Client: A tryptophan sits among the strands of the site on my target, a VOC family protein from the Terrabacteria group. My binder is an antibody Fv, numbered sequentially along each chain.

The target is: MQVMAMLPAADVGRAKDWYHRMLDLTPVEETENGDAWFETGGTKFLVYGSAFAGANQATAASVAVDDFEATISVLKSRGATFEDYDFGDELRTVDGVFTTPEGDMVAWLKDSEGNILAIMKPA

The starting design is: VH: QVQLVQSGAEVKKPGASVKVSCKAFGYTFNIFFMHWVRQAPGQGLEWVGWIILELRLKRYAQKFQGRVTMTRDTSISTAYMELSRLRSDDTAVYYCARSDILLRFYMDSWGQGTMVTVSS VL: DIQMTQSPSSVSASVGDRVTIACQASQYIKNYLNWYQQRPGKAPQLLIYAASNLQSGVPSRFSGSGSGTDFTLTINSLQPEDFATYYCQQGYSSSVTFGGGTKLEIK

This is the structural model for those sequences.
């Protein structure tokens, strides 16, 4: 069974531009309503028009990458601002990156529509 | 919406170990803490620890250090809690509960609980 | 660890009453204080998070207030389904702790 992310957008056109500029993604399919299907790494996700865009304060999707540091560097060069979080007891991001003692790394950014994306290297 | 389903009740003798499972249904793409919380009969809630399914990070309550091991199998969205050297005062319902990593430690989903009885 | 002290440990009340439950932290926890309702034989359910925010689906007769070390849960106009045990829990530390609970019983 395959589950796919559904990402709300106040402006689907703006979101398509963001995913193209930031992640080098172009829709694989567009619906009659102008919603956009994307595919990367064998996984599809939908960006769709909704009045509720930007309301979710949790992670909307995770993006697994092969080279975490290179990906973060590229995204910063494209204008991304990574979110800082504090999870208590010295568990926090440093310059937008959360690192575990085992060396796992995660960073969070918002797309143009306020969806929170986690960037992480697969274990 | 996420549903947490736990393994069935266990009866154990003092000195044994027990391993309780908690499977998350309603798959999401977020990172969360999976907490374990126990409740002895007629008593309050006691936090045992948490593990993150997607990251190599966990914390145990000091009381359980050295007796508890939390593990996970991300391929089946399942967390495990193993408690060793059981005593009669470990008799309790053991709950799993989750909280989103970005939203601190408020536990918005709970498993149904697993009764663990330790008796001679 | 951060000690959480709830008071009272039990309270008897009638349907329609207003009830206030207190929770005190042993140190500053900002607003990272959550409230749970537990009905007999059931798992706890999140009621209020971050001191004052109602979880989705929670009736407006429930409210929370406080910050720092002193917090309250207020139930206005008690309903029969509100007779349960209530727990506070701090989420300021990654080493989570609960209050001792307050059992709300029908008078």
């Amino acid at each position: 069974m395959q589950v796919m992310a559904m990402l709300p957008a106040a402006d689907v056109g703006r979101a398509k531009d963001w995913y193209h500029r930031m992640l080098d993604l172009t829709p694989v399919e567009e619906t009659e309503n102008g919603d956009a299907w994307f595919e990367t790494g064998g996984t599809k996700f939908l960006v769709y028009g909704s009045a509720f865009a930007g309301a979710n304060q949790a992670t909307a999707a995770s993006v697994a990458v092969d080279d975490f540091e290179a990906t973060i560097s590229v995204l910063k060069s494209r204008g991304a601002t990574f979110e800082d979080y504090d999870f208590g007891d010295e568990l926090r991001t440093v310059d937008g990156v959360f690192t575990t003692p085992e060396g796992d790394m995660v960073a969070w950014l918002k797309d143009s529509e306020g969806n929170i994306l986690a960037i992480m290297k697969p274990a | 919406q996420v549903q947490l389903v736990q393994s069935g009740a266990e009866v154990k003798k003092p000195g044994a170990s027990v391993k309780v499972s908690c499977k998350a249904f309603g798959y999401t793409f977020n990172i969360f803490f999976m907490h374990w919380v126990r409740q002895a009969p007629g008593q309050g809630l006691e936090w045992v620890g948490w593990i993150i399914l997607e990251l190599r990070l966990k914390r145990y309550a000091q009381k359980f250090q050295g007796r508890v091991t939390m593990t996970r199998d991300t391929s089946i969205s399942t967390a495990y809690m193993e408690l060793s050297r059981l005593r009669s005062d470990d008799t309790a319902v053991y709950y799993c509960a989750r909280s989103d990593i970005l939203l601190r430690f408020y536990m918005d989903s709970w498993g149904q609980g697993t009764m663990v009885t330790v008796s001679s | 660890d951060i000690q959480m002290t709830q008071s009272p440990s039990s309270v008897s009340a009638s349907v329609g009453d207003r009830v206030t439950i207190a929770c005190q932290a042993s140190q500053y926890i900002k607003n990272y204080l959550n409230w749970y309702q537990q009905r007999p034989g059931k798992a706890p359910q999140l009621l209020i998070y971050a001191a004052s925010n109602l979880q989705s689906g929670v009736p407006s007769r429930f409210s929370g207030s406080g910050s720092g070390t002193d917090f309250t849960l207020t139930i206005n106009s008690l309903q029969p389904e509100d007779f349960a045990t209530y727990y506070c829990q701090q989420g300021y530390s990654s080493s989570v702790t609960f209050g001792g609970g307050t059992k709300l019983e029908i008078k």

Consultant: That is target Trp108, which heavy-chain Ile101 and Leu102 rest against. Every structure and binding outcome here is computed, and none is measured.

Client: The first variant has heavy-chain N30T and R56Y. Asn30 grazes target Thr59, while Arg56 bonds to the backbone of target Glu102 and forms a salt bridge with Asp104. What is the expected effect?

Consultant: It is expected to diminish binding, so the starting design remains the current lead. Thr30 rests on target Thr59, and Tyr56 touches target Glu102 but holds Asp104 only through its own backbone. The lost salt bridge is a plausible cause.

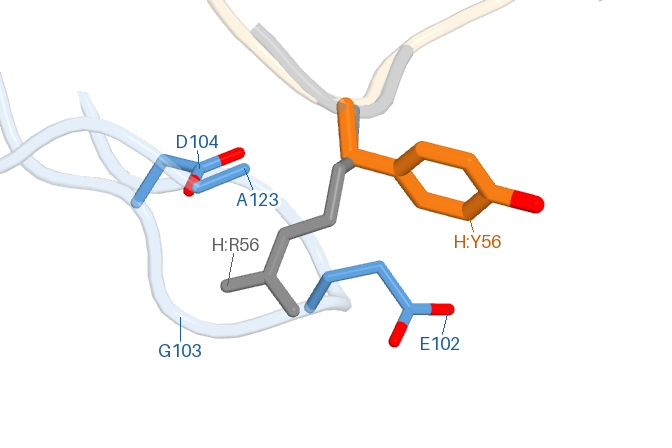
Heavy-chain R56Y, with the old side chain gray, the new one orange, and target Glu102, Gly103, Asp104 and Ala123 blue. In every panel, a dashed line is a polar contact in that particular model; the discussion ignores those that don't recur across predictions.

Client: Take heavy-chain R56D, at that same arginine, with light-chain Y92D, whose tyrosine brushes target Gly88. In which direction do they push binding?

Consultant: Sharply downward, in the prediction. No reliable bound arrangement emerges, so the new contacts are unknown. An aspartate beside target Glu102 and Asp104 would probably be repelled, though either edit could contribute.

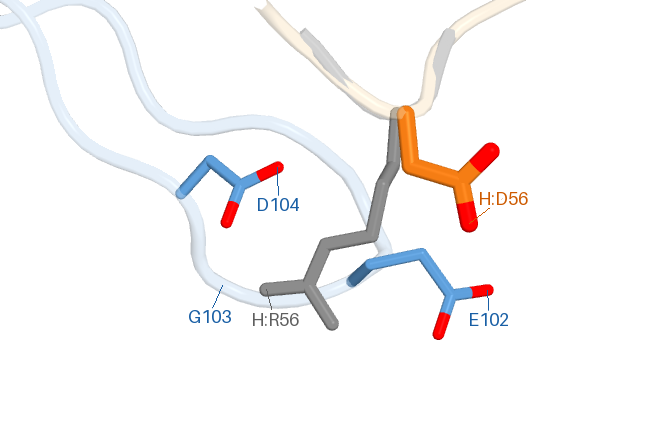
Heavy-chain R56D beside target Glu102, Gly103 and Asp104.

Client: Heavy-chain E54Q and F105Y replace residues that only skim target Met120 and Phe87, respectively. Would you call the result a stronger or weaker binder?

Consultant: Stronger, as modelled, and it becomes the current lead. Gln54 still skims target Met120, but Tyr105 lies against target Phe87 and hydrogen-bonds to its backbone. Heavy-chain Phe29 also gains a backbone-to-backbone bond with target Ser62. The added hydroxyl likely anchors the ring, although neither edit is tested alone.

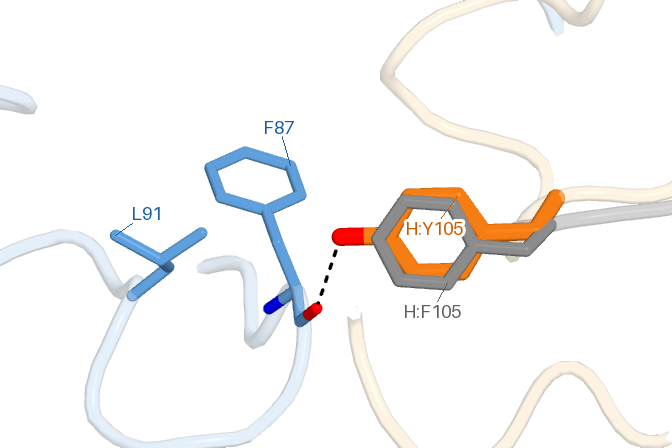
Heavy-chain F105Y beside target Phe87 and Leu91.

Client: Heavy-chain Ile31 touches target Val106 and Met120, and heavy-chain Leu55 touches target Phe98, Thr100, Asp104 and Val106. Should I expect I31M with L55Y to boost binding?

Consultant: No, expect a large decline. Met31 keeps only target Val106. Tyr55 bonds to the backbone of target Met105 but retains only Asp104 of its old partners, and heavy-chain Arg56 loses some contact with that aspartate. Compact, branched side chains seem to fit this largely nonpolar patch better.

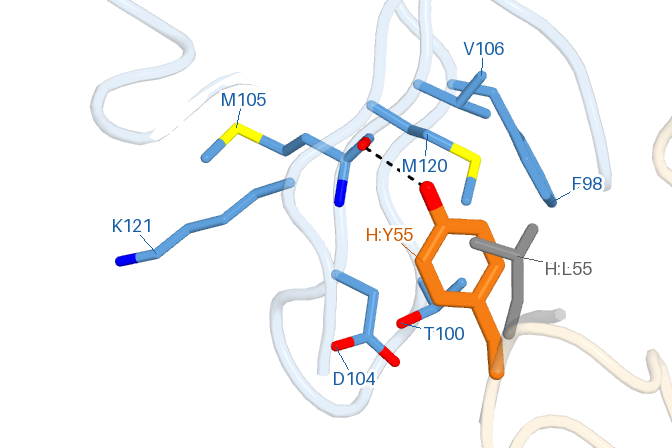
Heavy-chain L55Y among target Phe98, Thr100, Asp104, Met105 and Val106.

Client: Heavy-chain Phe29 covers target Val3, Met4 and Ala5, with its backbone bonded to Ser62. Light-chain Lys30 has no lasting contact. Would F29N with K30D help or hurt?

Consultant: They are predicted to help, and this variant becomes the current lead. Asn29 keeps a backbone bond to target Ser62 but gives up the ring's packing, and Asp30 finds no steady partner. The contacts don't explain the gain.

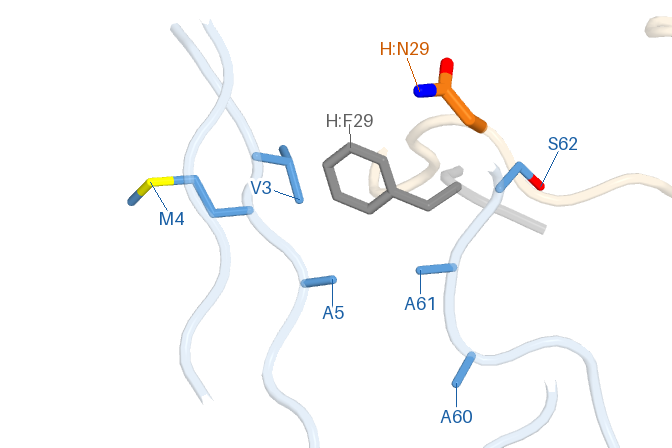
Heavy-chain F29N near target Val3, Met4, Ala5 and Ser62.

Client: Heavy-chain Asn30 lightly brushes target Thr59 through Ser62, and heavy-chain Asp100 rests on target Ala58. With N30G and D100E, does the binder become less sticky?

Consultant: No, it is predicted to be stickier, and both edits join the current lead. Glu100 keeps target Ala58 and hydrogen-bonds to the backbone and side chain of Thr59. Gly30 makes little contact, but heavy-chain Tyr27 and Asn29 gain bonds to the target backbone at Thr59 and Ser62. Glutamate's extra carbon probably supplies reach, while glycine may let its loop settle.

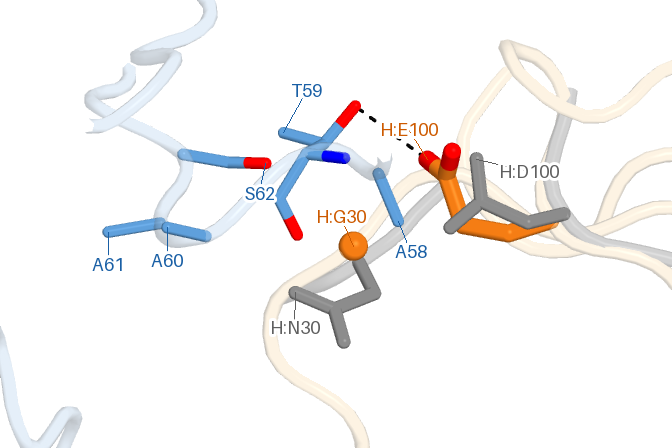
Heavy-chain D100E and N30G along target Ala58 through Ser62.

Client: Heavy-chain Arg104 touches target Phe87 and holds Asp86 by a salt bridge and a bond to its backbone. Light-chain Ser95 grazes target Asp89. What is the expected effect of R104L with S95H?

Consultant: Essentially none is expected, so the current lead stays. Leu104 keeps target Phe87 but loses Asp86. His95 merely grazes target Asp89, which light-chain Ser94 now presses against. The salt bridge appears dispensable, unless that added contact compensates.

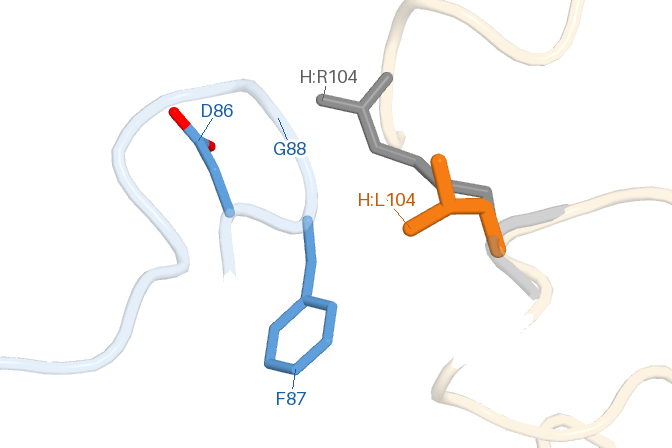
Heavy-chain R104L beside target Asp86, Phe87 and Gly88.

Client: Heavy-chain Leu102 nestles among target Ala58, Thr59, Tyr85, Phe87, Trp108 and Ile116, and light-chain Ser93 hydrogen-bonds to target Asp89. Which way do L102Y and S93R push binding?

Consultant: Steeply downward, by prediction, with no dependable complex to inspect. Tyrosine may be too large and polar for the leucine's pocket, but replacing the serine could also matter.

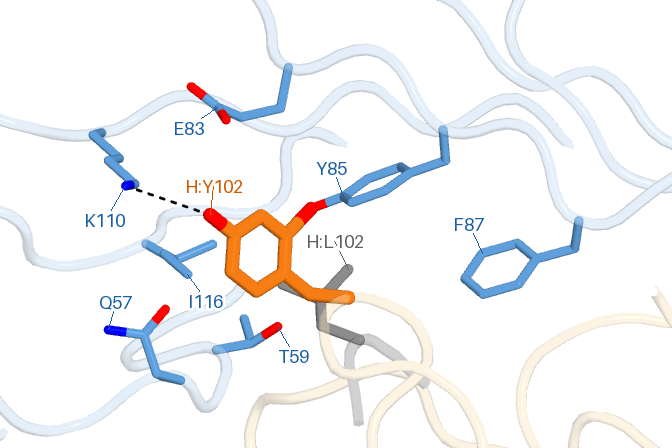
Heavy-chain L102Y among target Thr59, Tyr85, Phe87 and Ile116.

Client: Suppose that leucine gets heavy-chain L102I, along with heavy-chain I31W, where isoleucine now touches target Val106, Trp108 and Met120. Stronger or weaker?

Consultant: Much weaker, as computed. Ile102 loses target Thr59 and Phe87. Trp31 reaches target Thr59, Ser62 and Ala118 but leaves Trp108, and heavy-chain Asn29 loses its backbone pairing with target Ser62. Isoleucine's earlier branch may fill the pocket poorly, and the bulky tryptophan may displace its own loop.

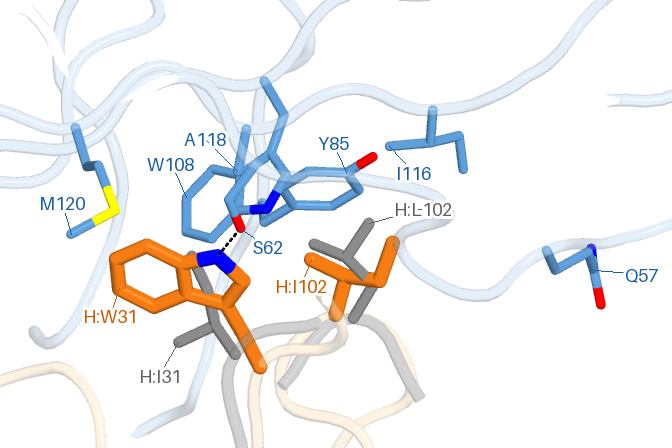
Heavy-chain L102I and I31W with target Ser62, Tyr85, Trp108, Ile116 and Met120.

Client: Heavy-chain L55I alters the leucine on target Phe98, Thr100, Asp104 and Val106, and light-chain S95A alters the serine grazing target Asp89. Should I expect a boost?

Consultant: No, expect no real change, and the current lead stays. Both new residues keep the old partners, although heavy-chain Arg56 loses a salt bridge with target Glu102. This patch apparently accepts either branched shape.

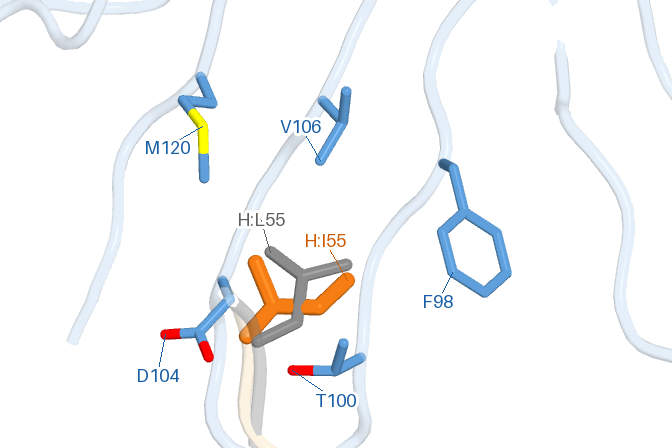
Heavy-chain L55I against target Phe98, Thr100, Asp104 and Val106.

Client: In the current lead, heavy-chain Arg56 forms salt bridges with target Glu102 and Asp104 and touches Ala123. Would R56W help or hurt, together with light-chain S95N next to target Asp89?

Consultant: The pair is predicted to hurt badly, and the binder cannot be placed with confidence. Tryptophan probably brings too much bulk and no charge to match the acidic pair. Light-chain position 95 is the less likely culprit, since other edits there appear tolerated.

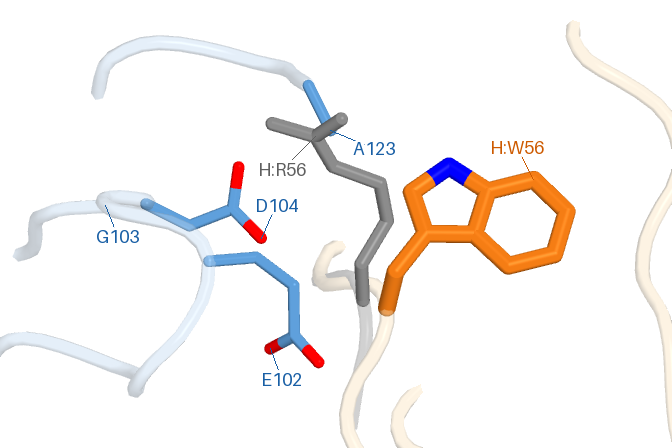
Heavy-chain R56W beside target Glu102, Asp104 and Ala123.

Client: Heavy-chain E100D and Y105F restore starting residues where the current lead bonds to target Thr59 and Phe87. Does the binder become less sticky?

Consultant: Yes, less sticky in the model. Asp100 reaches only target Ala58, Phe105 scarcely meets target Phe87, and heavy-chain Ile101 loses target Trp108. That suggests the hydrogen bonds matter, without separating the two positions.

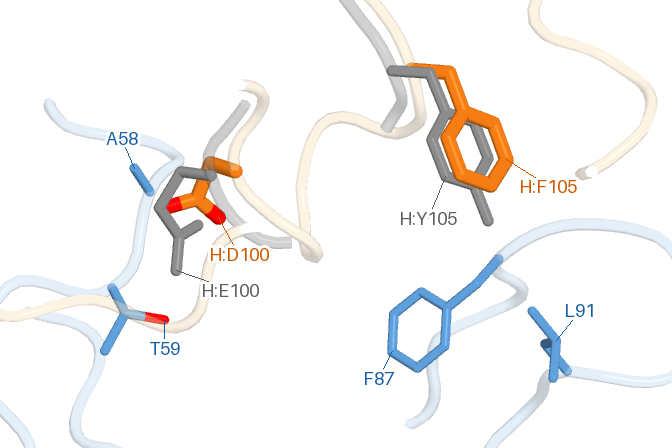
Heavy-chain E100D and Y105F with target Ala58, Thr59, Phe87 and Leu91.

Client: Heavy-chain T28V changes a threonine brushing target Val3, and heavy-chain R56H changes the arginine on the acidic pair. What effect is expected?

Consultant: Binding is expected to be about the same, so neither is carried forward. Val28 settles on target Val3. His56 makes no salt bridges, but still touches target Glu102, Asp104 and Ala123, and its side chain hydrogen-bonds to Asp104. That bond may substitute for the charge, though the valine could be masking a cost.

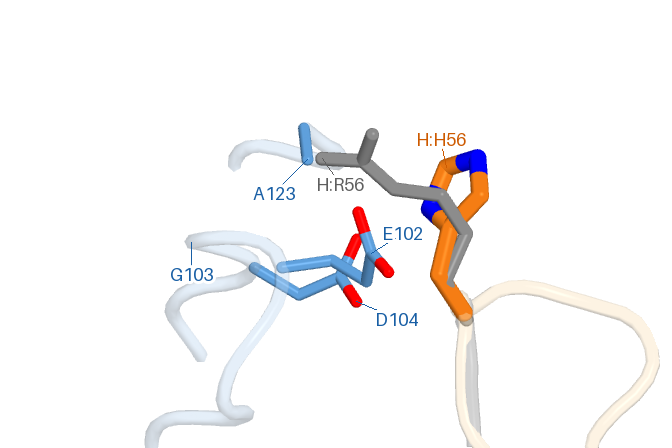
Heavy-chain R56H beside target Glu102, Asp104 and Ala123.

Client: Heavy-chain Gly30 skims target Thr59 and Ser62, and heavy-chain Tyr105 bonds to target Phe87. In which direction do G30N and Y105F push binding?

Consultant: Far downward, as predicted. Asn30 has no stable contact, and Phe105 loses the bond. Heavy-chain Tyr27 and Asn29 lose their bonds to the target backbone, and heavy-chain Ile31 leaves target Trp108. Y105F fares less badly with E100D, so glycine probably matters here by shaping the loop for its neighbours.

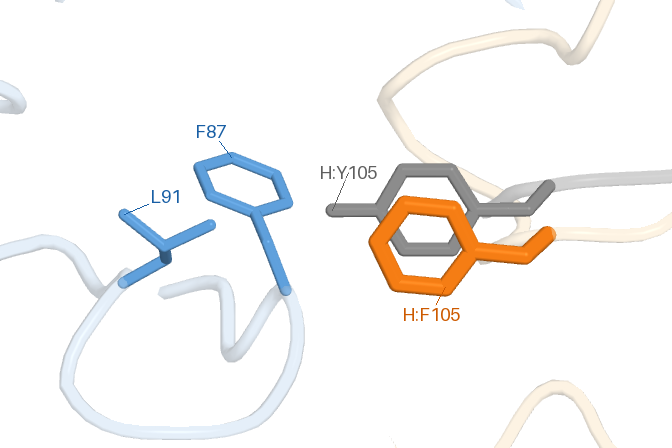
Heavy-chain Y105F beside target Phe87 and Leu91.

Client: Heavy-chain Leu57 lies on target Leu91 and Phe98, and heavy-chain Arg104 holds target Asp86 and Phe87. Would L57H with R104Q make a stronger or weaker binder?

Consultant: Weaker, by prediction. His57 trades its nonpolar partners for hydrogen bonds to target Glu90, Glu102 and Asp104, while Gln104 keeps only target Phe87. Heavy-chain Trp50 loses target Leu91, and heavy-chain Leu55 loses target Phe98 and Thr100. Since the R104L variant tolerates losing the arginine, disrupted hydrophobic packing is the likelier cause.

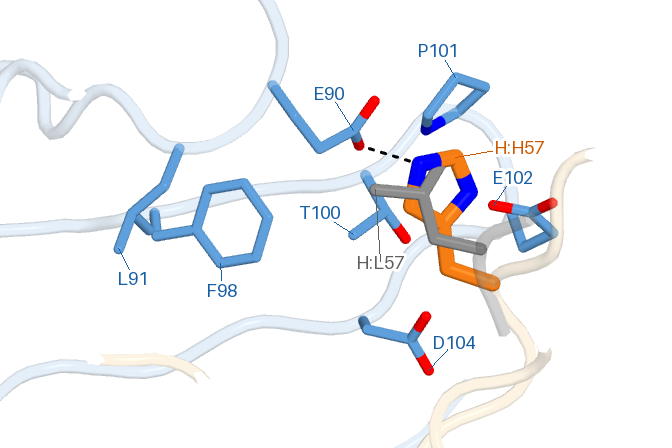
Heavy-chain L57H among target Glu90, Leu91, Phe98 and Glu102.

Client: Heavy-chain R56K replaces the arginine on target Glu102 and Asp104, and heavy-chain E100H replaces the glutamate bonded to target Thr59. Is that variant less sticky?

Consultant: Yes, it is modelled as far less sticky. Lys56 bonds to the backbone of target Ala123 but forms neither salt bridge. His100 keeps the bond to target Thr59's backbone and loses the one to its side chain, and heavy-chain Asn29 loses its bonds to target Ser62. Positive charge alone seems not to reproduce arginine's contacts, although either edit may drive the decline.

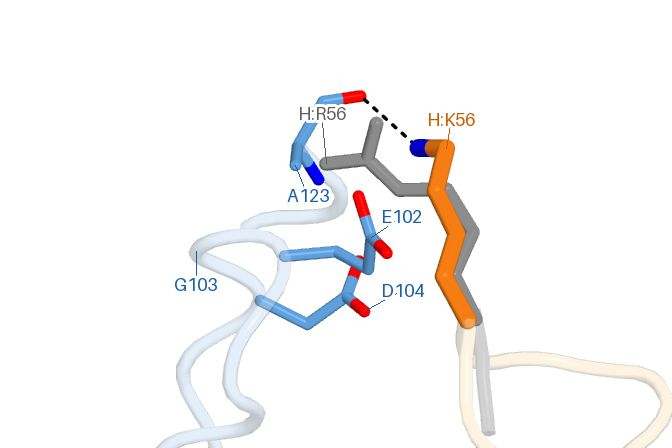
Heavy-chain R56K beside target Glu102, Asp104 and Ala123.

Client: Which design comes out best overall?

Consultant: The current lead, with heavy-chain F29N, N30G, E54Q, D100E and F105Y plus light-chain K30D. Its predicted binding is far better than the starting design's, and its interface is modelled with confidence.

Its sequence is: VH: QVQLVQSGAEVKKPGASVKVSCKAFGYTNGIFFMHWVRQAPGQGLEWVGWIILQLRLKRYAQKFQGRVTMTRDTSISTAYMELSRLRSDDTAVYYCARSEILLRYYMDSWGQGTMVTVSS VL: DIQMTQSPSSVSASVGDRVTIACQASQYIDNYLNWYQQRPGKAPQLLIYAASNLQSGVPSRFSGSGSGTDFTLTINSLQPEDFATYYCQQGYSSSVTFGGGTKLEIK

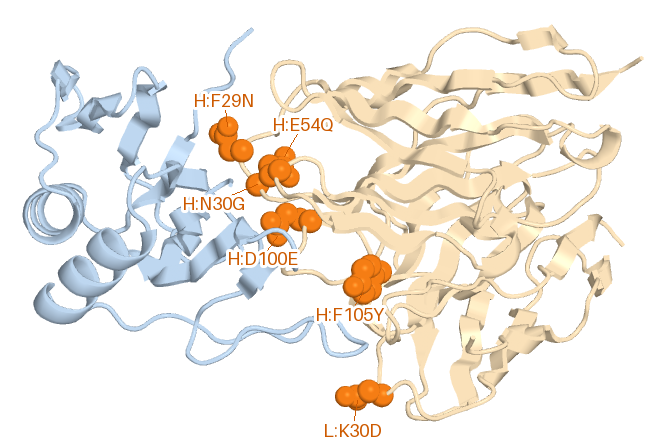
The whole final complex, with the target pale blue, the binder pale orange, and side chains that differ from the start as orange spheres.

Client: What does this target want from a binder?

Consultant: The edits come in pairs, so preferences at single positions are inferences. The predictions favor compact hydrophobic side chains at the centre: heavy-chain Leu102, Ile101 and Ile31 around target Trp108, and heavy-chain Leu57 with leucine or isoleucine at 55 over target Phe98.

Around these, they favor polar groups that reach a specific partner. Heavy-chain Glu100 suits target Thr59, heavy-chain Tyr105 suits the backbone of target Phe87, and arginine or perhaps histidine at heavy-chain 56 suits target Asp104. Heavy-chain Gly30 appears to support its loop's bonds to target Thr59 and Ser62, while light-chain Ser93 and Ser94 hold target Asp89.

They disfavor large aromatics at heavy-chain 31, 55, 56 and 102, an acid facing target Glu102 and Asp104, and new hydrogen bonds that come at the cost of hydrophobic packing.